The binder covered a stretch of beta strands on the cell division protein SepF, a largely hydrophobic surface bordered by charged side chains. It was a 76-residue minibinder and met this surface with its first two helices and the loop between them.

Target sequence: MAMKDIMGKFKSGDEYVEIDMEEEKGDKRLLVEVERLDNYADSDRLQRKVREGSILLVKIKELKAKDMEELKRAVEKLRKTCLAINGDIAGMGEDWLIMTPPSAKVHREEQSN

Starting binder: SEEIEDFAFQARQLGLDPEERAEGIRLYLPILMRRIREESDSEEAEREIERIKRSAIKILKKLGADDVAEEVKKLQ

Predicted complex (target, then binder):
Amino acid sequence: MAMKDIMGKFKSGDEYVEIDMEEEKGDKRLLVEVERLDNYADSDRLQRKVREGSILLVKIKELKAKDMEELKRAVEKLRKTCLAINGDIAGMGEDWLIMTPPSAKVHREEQSN
Amino acid sequence: SEEIEDFAFQARQLGLDPEERAEGIRLYLPILMRRIREESDSEEAEREIERIKRSAIKILKKLGADDVAEEVKKLQ
């Protein structure tokens, strides 16, 4: 099952994506955490962590295999959160997502406006 | 400096199997390397990156993920 089916019309990332990091104060460090999305309810924890400023590497393989529609609903919720906080979300390969806070955006080509 | 070991420990505590833990490490390393390069002088950053890559390779070999370990050696 391709990541495109999960992300819908969003561009899915390649196997890896570039991360643009904002300058940090010397007393705060950007955390990268591994997480799981095994059911829709897990999205609440992921939302809290990304709002708190962590980059999340989220394994979605089991939920993808078990219930693709539930996965799509969860990803849509996570997408809205990431966009609302001016962070980002992208696929990494077929079985992972990356979620970023505002301080660590996924590098993307901007449209001319 | 022991962030790769902490990451691997967290992946194990989440119940990820060895293949998933290895893939997590492969995805994590470029992010960590980028952060190190932004936080340190270029010479010091590259020394730290080499140290972290050696630690990651050791973990990956213990997981049975020699192919991922070879990919890590090639990371820029």

At the start, the first helix lay along target V34, E35 and R36. The second ran from target K59, past W96 and M92, to I19 and M21. All structures and binding outcomes here were computed, and none was measured in an experiment. Every swap was made in the binder, and each design was built from and compared with the working design, the best one so far.

## Design 1

With Q10F and L27T, predicted binding was much weaker. Binder Q10 had only grazed target E33 and V34, while L27 had packed against target M92 and W96. The variant had no reliable pose. Threonine's shorter, more polar side chain may have covered that hydrophobic pair poorly, though the new phenylalanine could also have contributed.

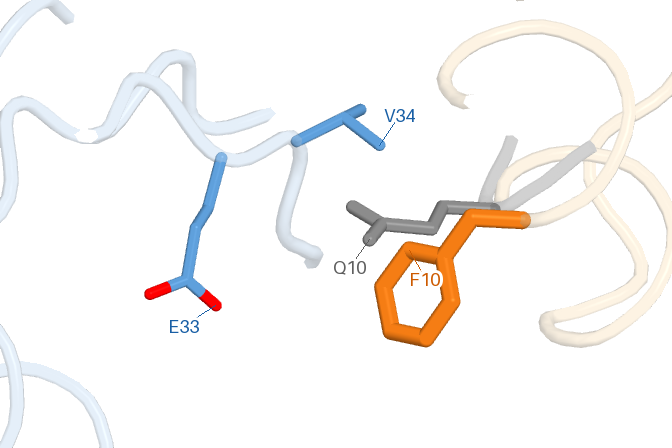
Q10F laid onto the earlier pose near target E33 and V34, with the old side chain gray, the new one orange and target residues blue. The close-ups each come from a single predicted structure, whose polar contacts are dashed; only those that persist from model to model count as bonds in the text.

## Design 2

E20Y and L27Y made the modelled interface deteriorate sharply. Binder E20 had rested against target K59 and formed a salt bridge with it, which neutral tyrosine cannot do. The other tyrosine brought a broad ring to leucine's place beside target M92 and W96. No dependable pose emerged to show which mattered.

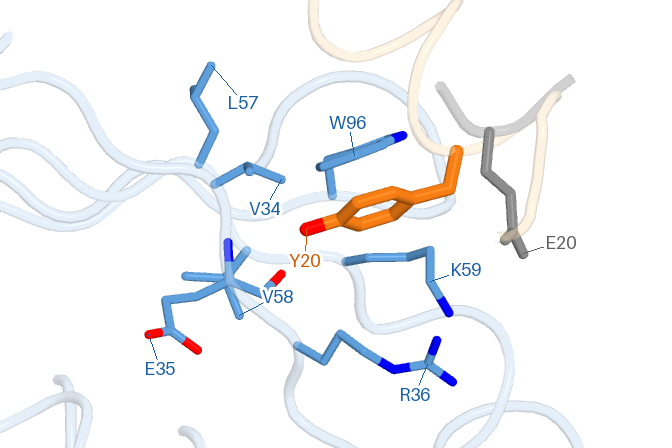
E20Y overlaid on the earlier pose, near target L57, K59 and W96.

## Design 3

The design carrying E20L and E39Q was predicted to bind far worse. Binder E39 had no steady target contact, so the loss of the acid at position 20 was the likelier cause. Leucine removed a possible repulsion from target E62, but also the salt bridge to target K59. The binder could not be placed with confidence.

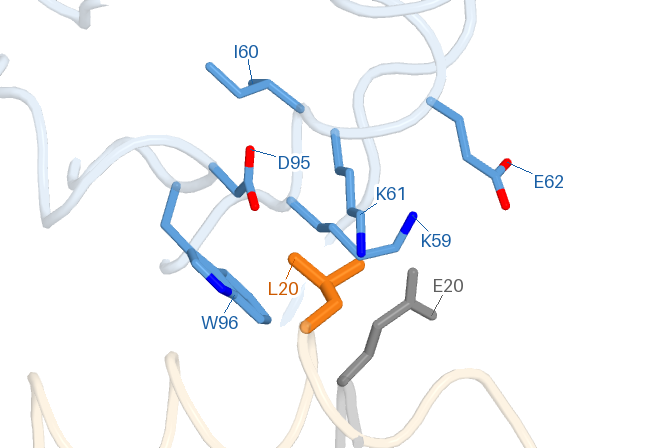
E20L set on the earlier pose, beside target K59, K61 and E62.

## Design 4

Predicted binding fell steeply with L27K and Y28I. Lysine put a charge where leucine had met target M92 and W96, and isoleucine removed the ring that had packed on target V32. Both swaps plausibly disturbed the hydrophobic face of the second helix, although the pose was too uncertain to confirm it.

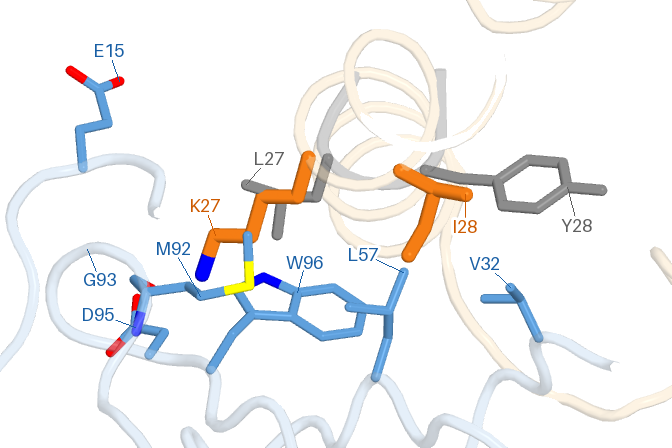
L27K and Y28I superimposed on the earlier pose, with target V32, M92 and W96.

## Design 5

After L14W and L16D, the modelled interface deteriorated severely. Binder L14 had lain against target V34, E35 and R36, with a backbone hydrogen bond to R36, and binder L16 against target R36 and K59. No convincing pose remained. Tryptophan may have been too large, and aspartate, despite its complementary charge, could not offer leucine's packing along the basic side chains.

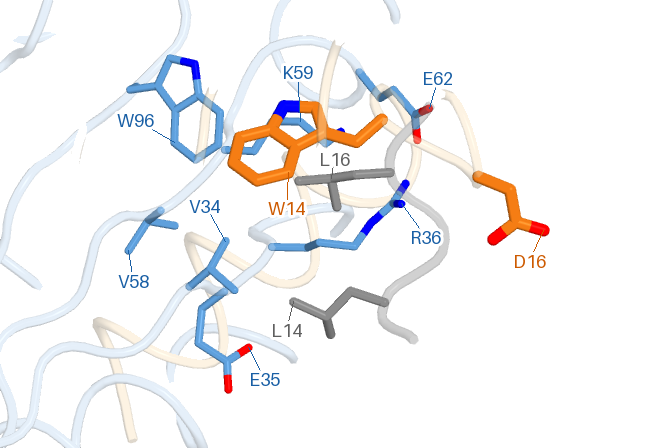
L14W and L16D laid onto the earlier pose, near target V34, R36 and K59.

## Design 6

L16V with E20D gave much weaker predicted binding. Both swaps kept their chemistry while shortening the side chain. Valine may have fallen short of target R36 and K59, or aspartate may have changed the pairing with K59. Without a trustworthy pose, this design could not separate the two.

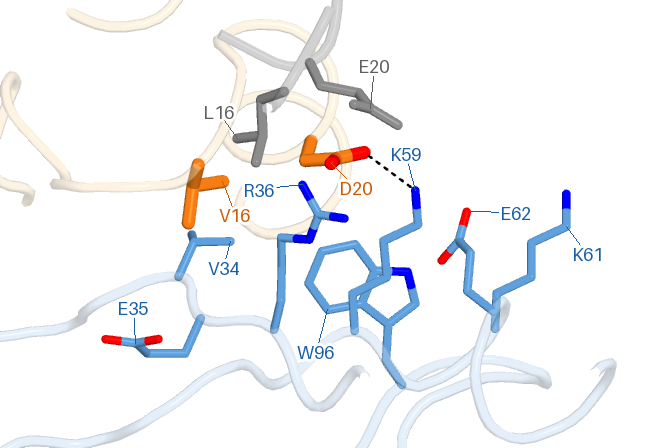
E20D and L16V, with target R36, K59, K61 and E62.

## Design 7

With L27I and E39L, the binder was predicted to bind far worse. Binder E39 had made no lasting contact, which pointed toward position 27. Isoleucine matches leucine in size but branches closer to the backbone, so shape may have mattered against target M92 and W96. The placement was too doubtful to check this.

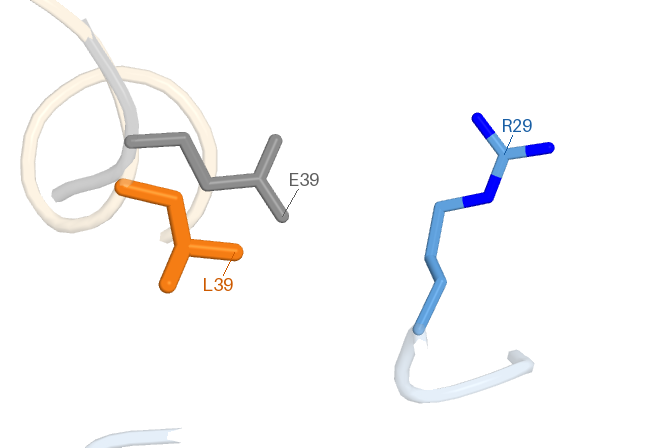
E39L overlaid on the earlier pose, near target R29.

## Design 8

The modelled interface deteriorated greatly on introducing L16Q and G24V. Glutamine made the loop's contact with target R36 and K59 more polar. Binder G24 had only brushed target L57 and W96, and a branched valine might have crowded that gap. Both explanations were tentative, since no well-defined pose was found.

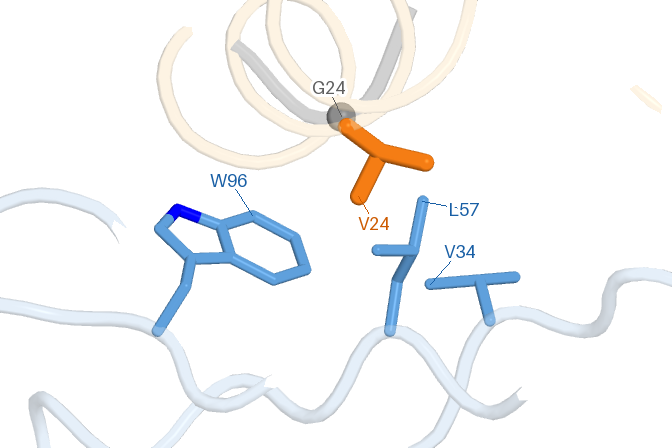
G24V set on the earlier pose, facing target V34, L57 and W96.

## Design 9

E3R and E20R left predicted binding far weaker. Binder E3 had formed a salt bridge with target R29, as binder E20 had with target K59. Reversing both charges would set positive groups against positive groups, which may explain why the binder had no settled position.

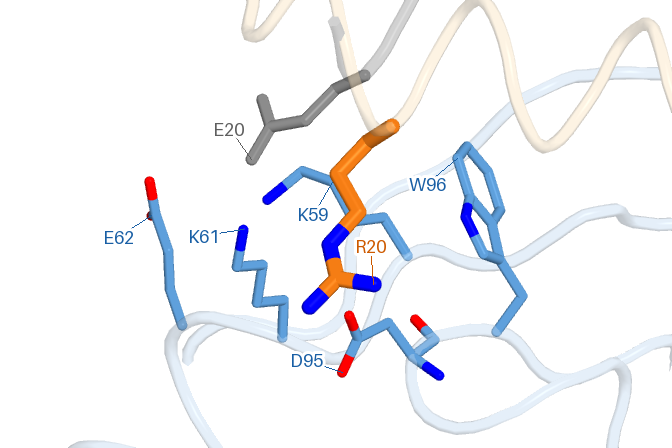
E20R superimposed on the earlier pose, near target K59, K61 and E62.

## Design 10

Combining E3P and L27M gave a design predicted to bind much worse. Proline removed the acid that had paired with target R29. Methionine stayed hydrophobic, but its flexible, unbranched chain may have fitted target M92 and W96 less well than leucine. The pose was unreliable, and the starting binder remained the working design.

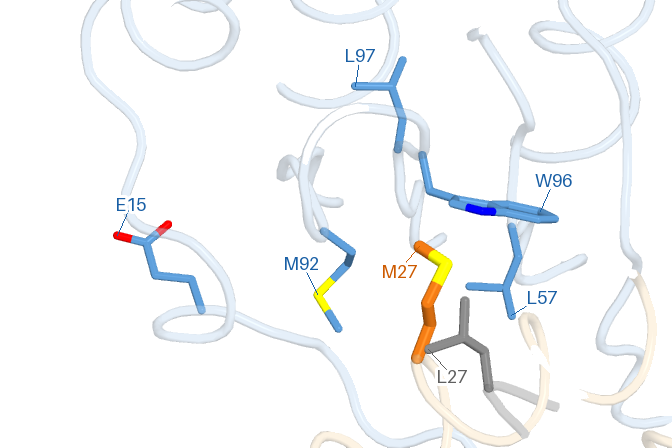
L27M among target L57, M92 and W96.

## Design 11

With Q10R and G24A, the modelled interface improved. Binder R10 only skimmed target E33 and V34, as glutamine had. A24, however, packed on target W96, which glycine had scarcely reached. A methyl group may have filled a gap too small for valine, and alanine also favors a helix more than glycine does, but neither swap was tested alone.

Elsewhere, binder I31 gained contact with target I55, and binder L16 lost contact with target R36. Both swaps were carried forward in the new working design.

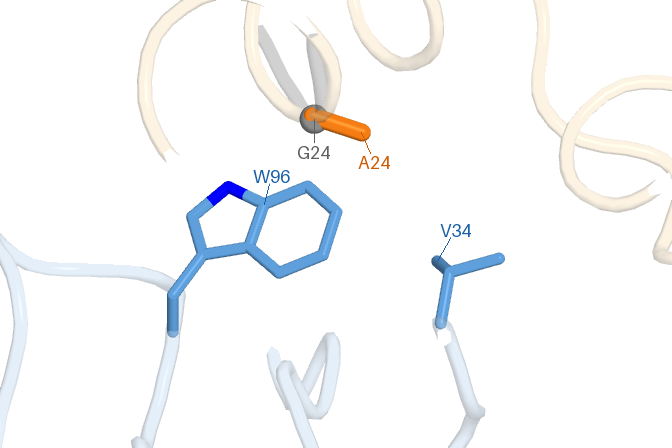
G24A beside target V34 and W96.

## Design 12

Predicted binding was far weaker with E20R and L27D. In the working design, binder L27 packed on target L57, M92 and W96, a poor setting for a charged aspartate. Arginine at position 20 again gave up the salt bridge to target K59. Either could have accounted for the lack of a credible pose.

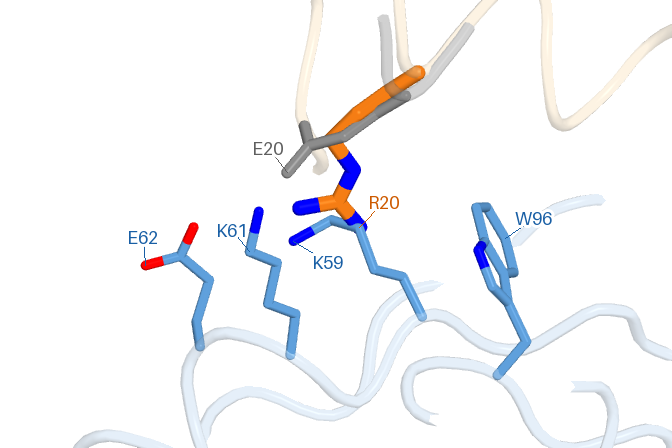
E20R laid onto the earlier pose, with target K59, K61, E62 and W96.

## Design 13

L14I together with E20D gave stronger predicted binding. Binder I14 kept the packing on target V34, E35 and R36, while the backbone hydrogen bond to R36 passed from binder position 14 to G15. Binder D20 still packed on target K59 and now formed salt bridges with both K59 and K61, although target E62 remained close. Binder L16 regained target R36, while binder I31 lost target I55 and binder R35 lost its packing on target R29.

The added salt bridge may have helped, though the credit could not be divided. Aspartate's acceptability here also suggested that L16V had been the trouble in design 6. This became the working design, retaining Q10R and G24A.

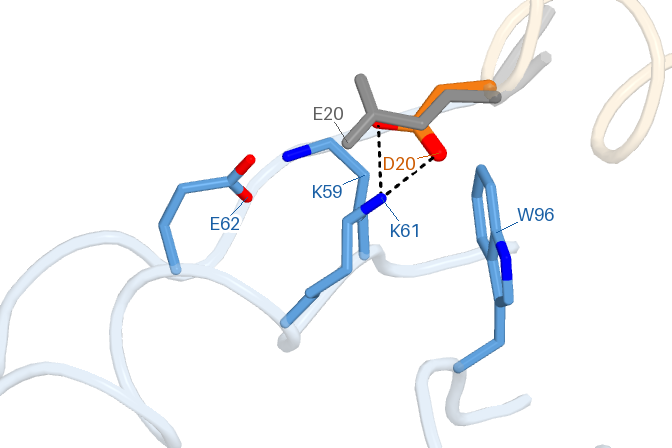
E20D next to target K59, K61 and E62.

## Design 14

F7P and L27M caused a large deterioration of the modelled interface. Proline removed the ring that had packed on target V34 and L57, and probably disrupted the first helix too. Methionine again replaced leucine against target M92 and W96. The binder's position was left undetermined.

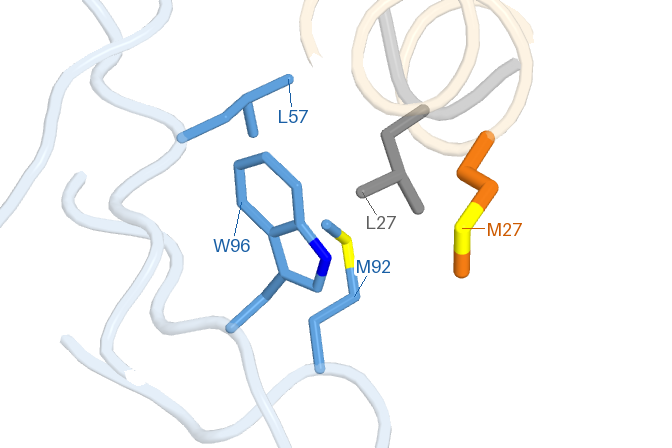
L27M with target L57, M92 and W96.

## Design 15

The F7Y and L16S variant was predicted to bind much worse. Tyrosine added a hydroxyl to the ring lying on hydrophobic target V34 and L57, and serine removed most of the side chain that had met target R36 and K59. There was no firm pose to inspect, but the result fitted the earlier losses on replacing binder L16.

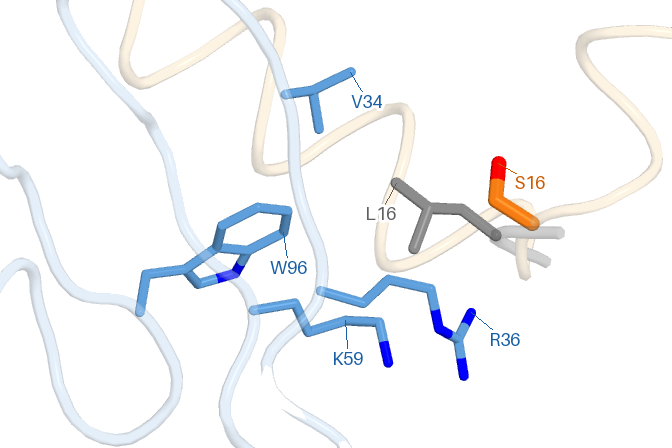
L16S overlaid on the earlier pose, near target R36 and K59.

## Design 16

With E3P and R34A, predicted binding was essentially unchanged. Binder position 3 had no steady contact before or after, and the tolerance of proline cast suspicion on L27M in design 10. Binder R34 had packed on target E18, formed salt bridges with target E18 and D20, and hydrogen-bonded to the backbone of target I19. A34 instead touched target M7.

The pose shifted, binder I31 and R35 lost their packing on target I19 and M21 respectively, and binder R10 came near the like-charged target K49. The contacts did not explain why these losses cost so little. Neither swap was kept.

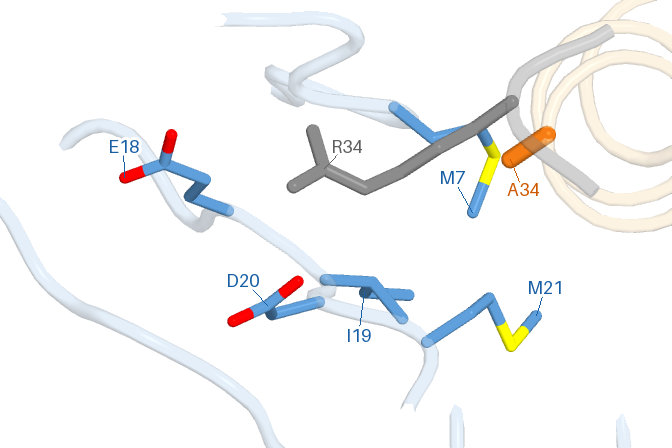
R34A with target M7, E18, I19 and D20.

## Design 17

The modelled interface deteriorated heavily with R35L and I36F. Binder R35 had packed on target M21 and hydrogen-bonded to the backbone of target L30, a bond that leucine's side chain cannot make. Binder I36 had no steady target contact, so phenylalanine may have affected the binder's own packing. No pose was secure enough to decide.

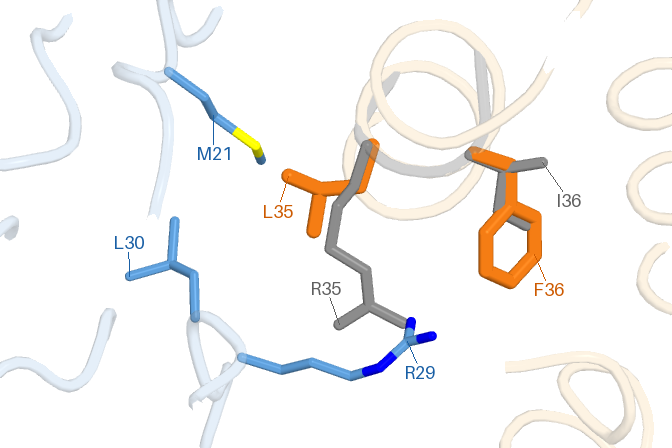
R35L and I36F set on the earlier pose, near target M21, R29 and L30.

## Design 18

A11M and I31A made predicted binding much weaker. Binder M11 only grazed target V34, as alanine had, and A31 still touched target I19, with a smaller side chain. Binder F7 lost target L57 and binder L16 lost target R36. Binder L27 gained target L57, while binder E39 approached the like-charged target E23. Thinner packing and repulsion may have contributed, though they only partly explained so large a drop.

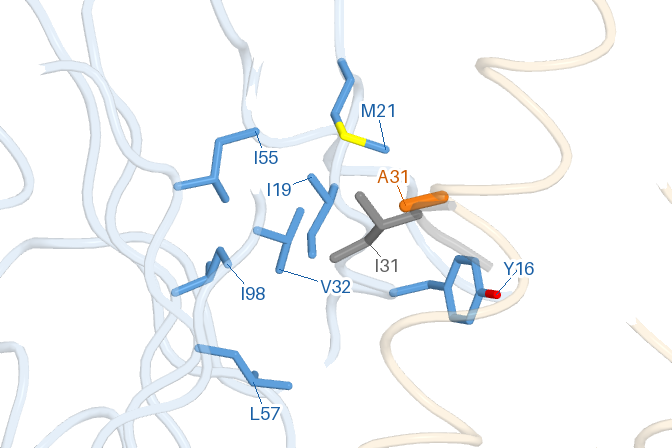
I31A near target I19, V32, I55 and L57.

## What the predictions favor

Design 13 was the best overall. With Q10R, L14I, E20D and G24A, it was predicted to bind far better than the starting binder, and its interface was modelled with confidence.

Final binder: SEEIEDFAFRARQIGLDPEDRAEAIRLYLPILMRRIREESDSEEAEREIERIKRSAIKILKKLGADDVAEEVKKLQ

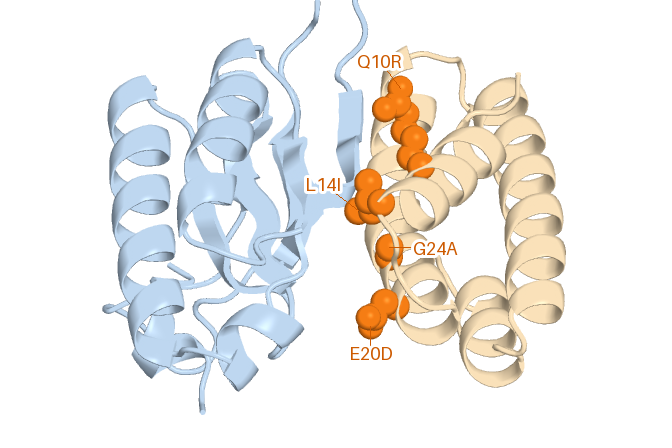
The final complex, with the target pale blue, the binder pale orange and side chains that differ from the start as orange spheres.

The predictions favored closely fitting hydrophobic side chains across SepF's strands: binder F7 on target V34 and L57, I14 along target V34 to R36, L27 on target M92 and W96, Y28 on target V32, and I31 on target I19. Binder A24 supplied a small contact with target W96, alongside binder E23. In the loop, leucine suited position 16, against target R36 and K59.

At the edges, they favored an acid at binder position 20, with aspartate reaching both target K59 and K61, and an arginine at 35 to meet target M21 and the L30 backbone. Binder positions 3 and 34 appeared more forgiving.

Swaps always came in pairs, so each preference was an inference. The predictions argued most consistently against replacing binder L16 or L27, even with similar residues, and against removing or reversing the negative charge at position 20. Single designs also cautioned against extra bulk at 14 or 24 and against trimming I31.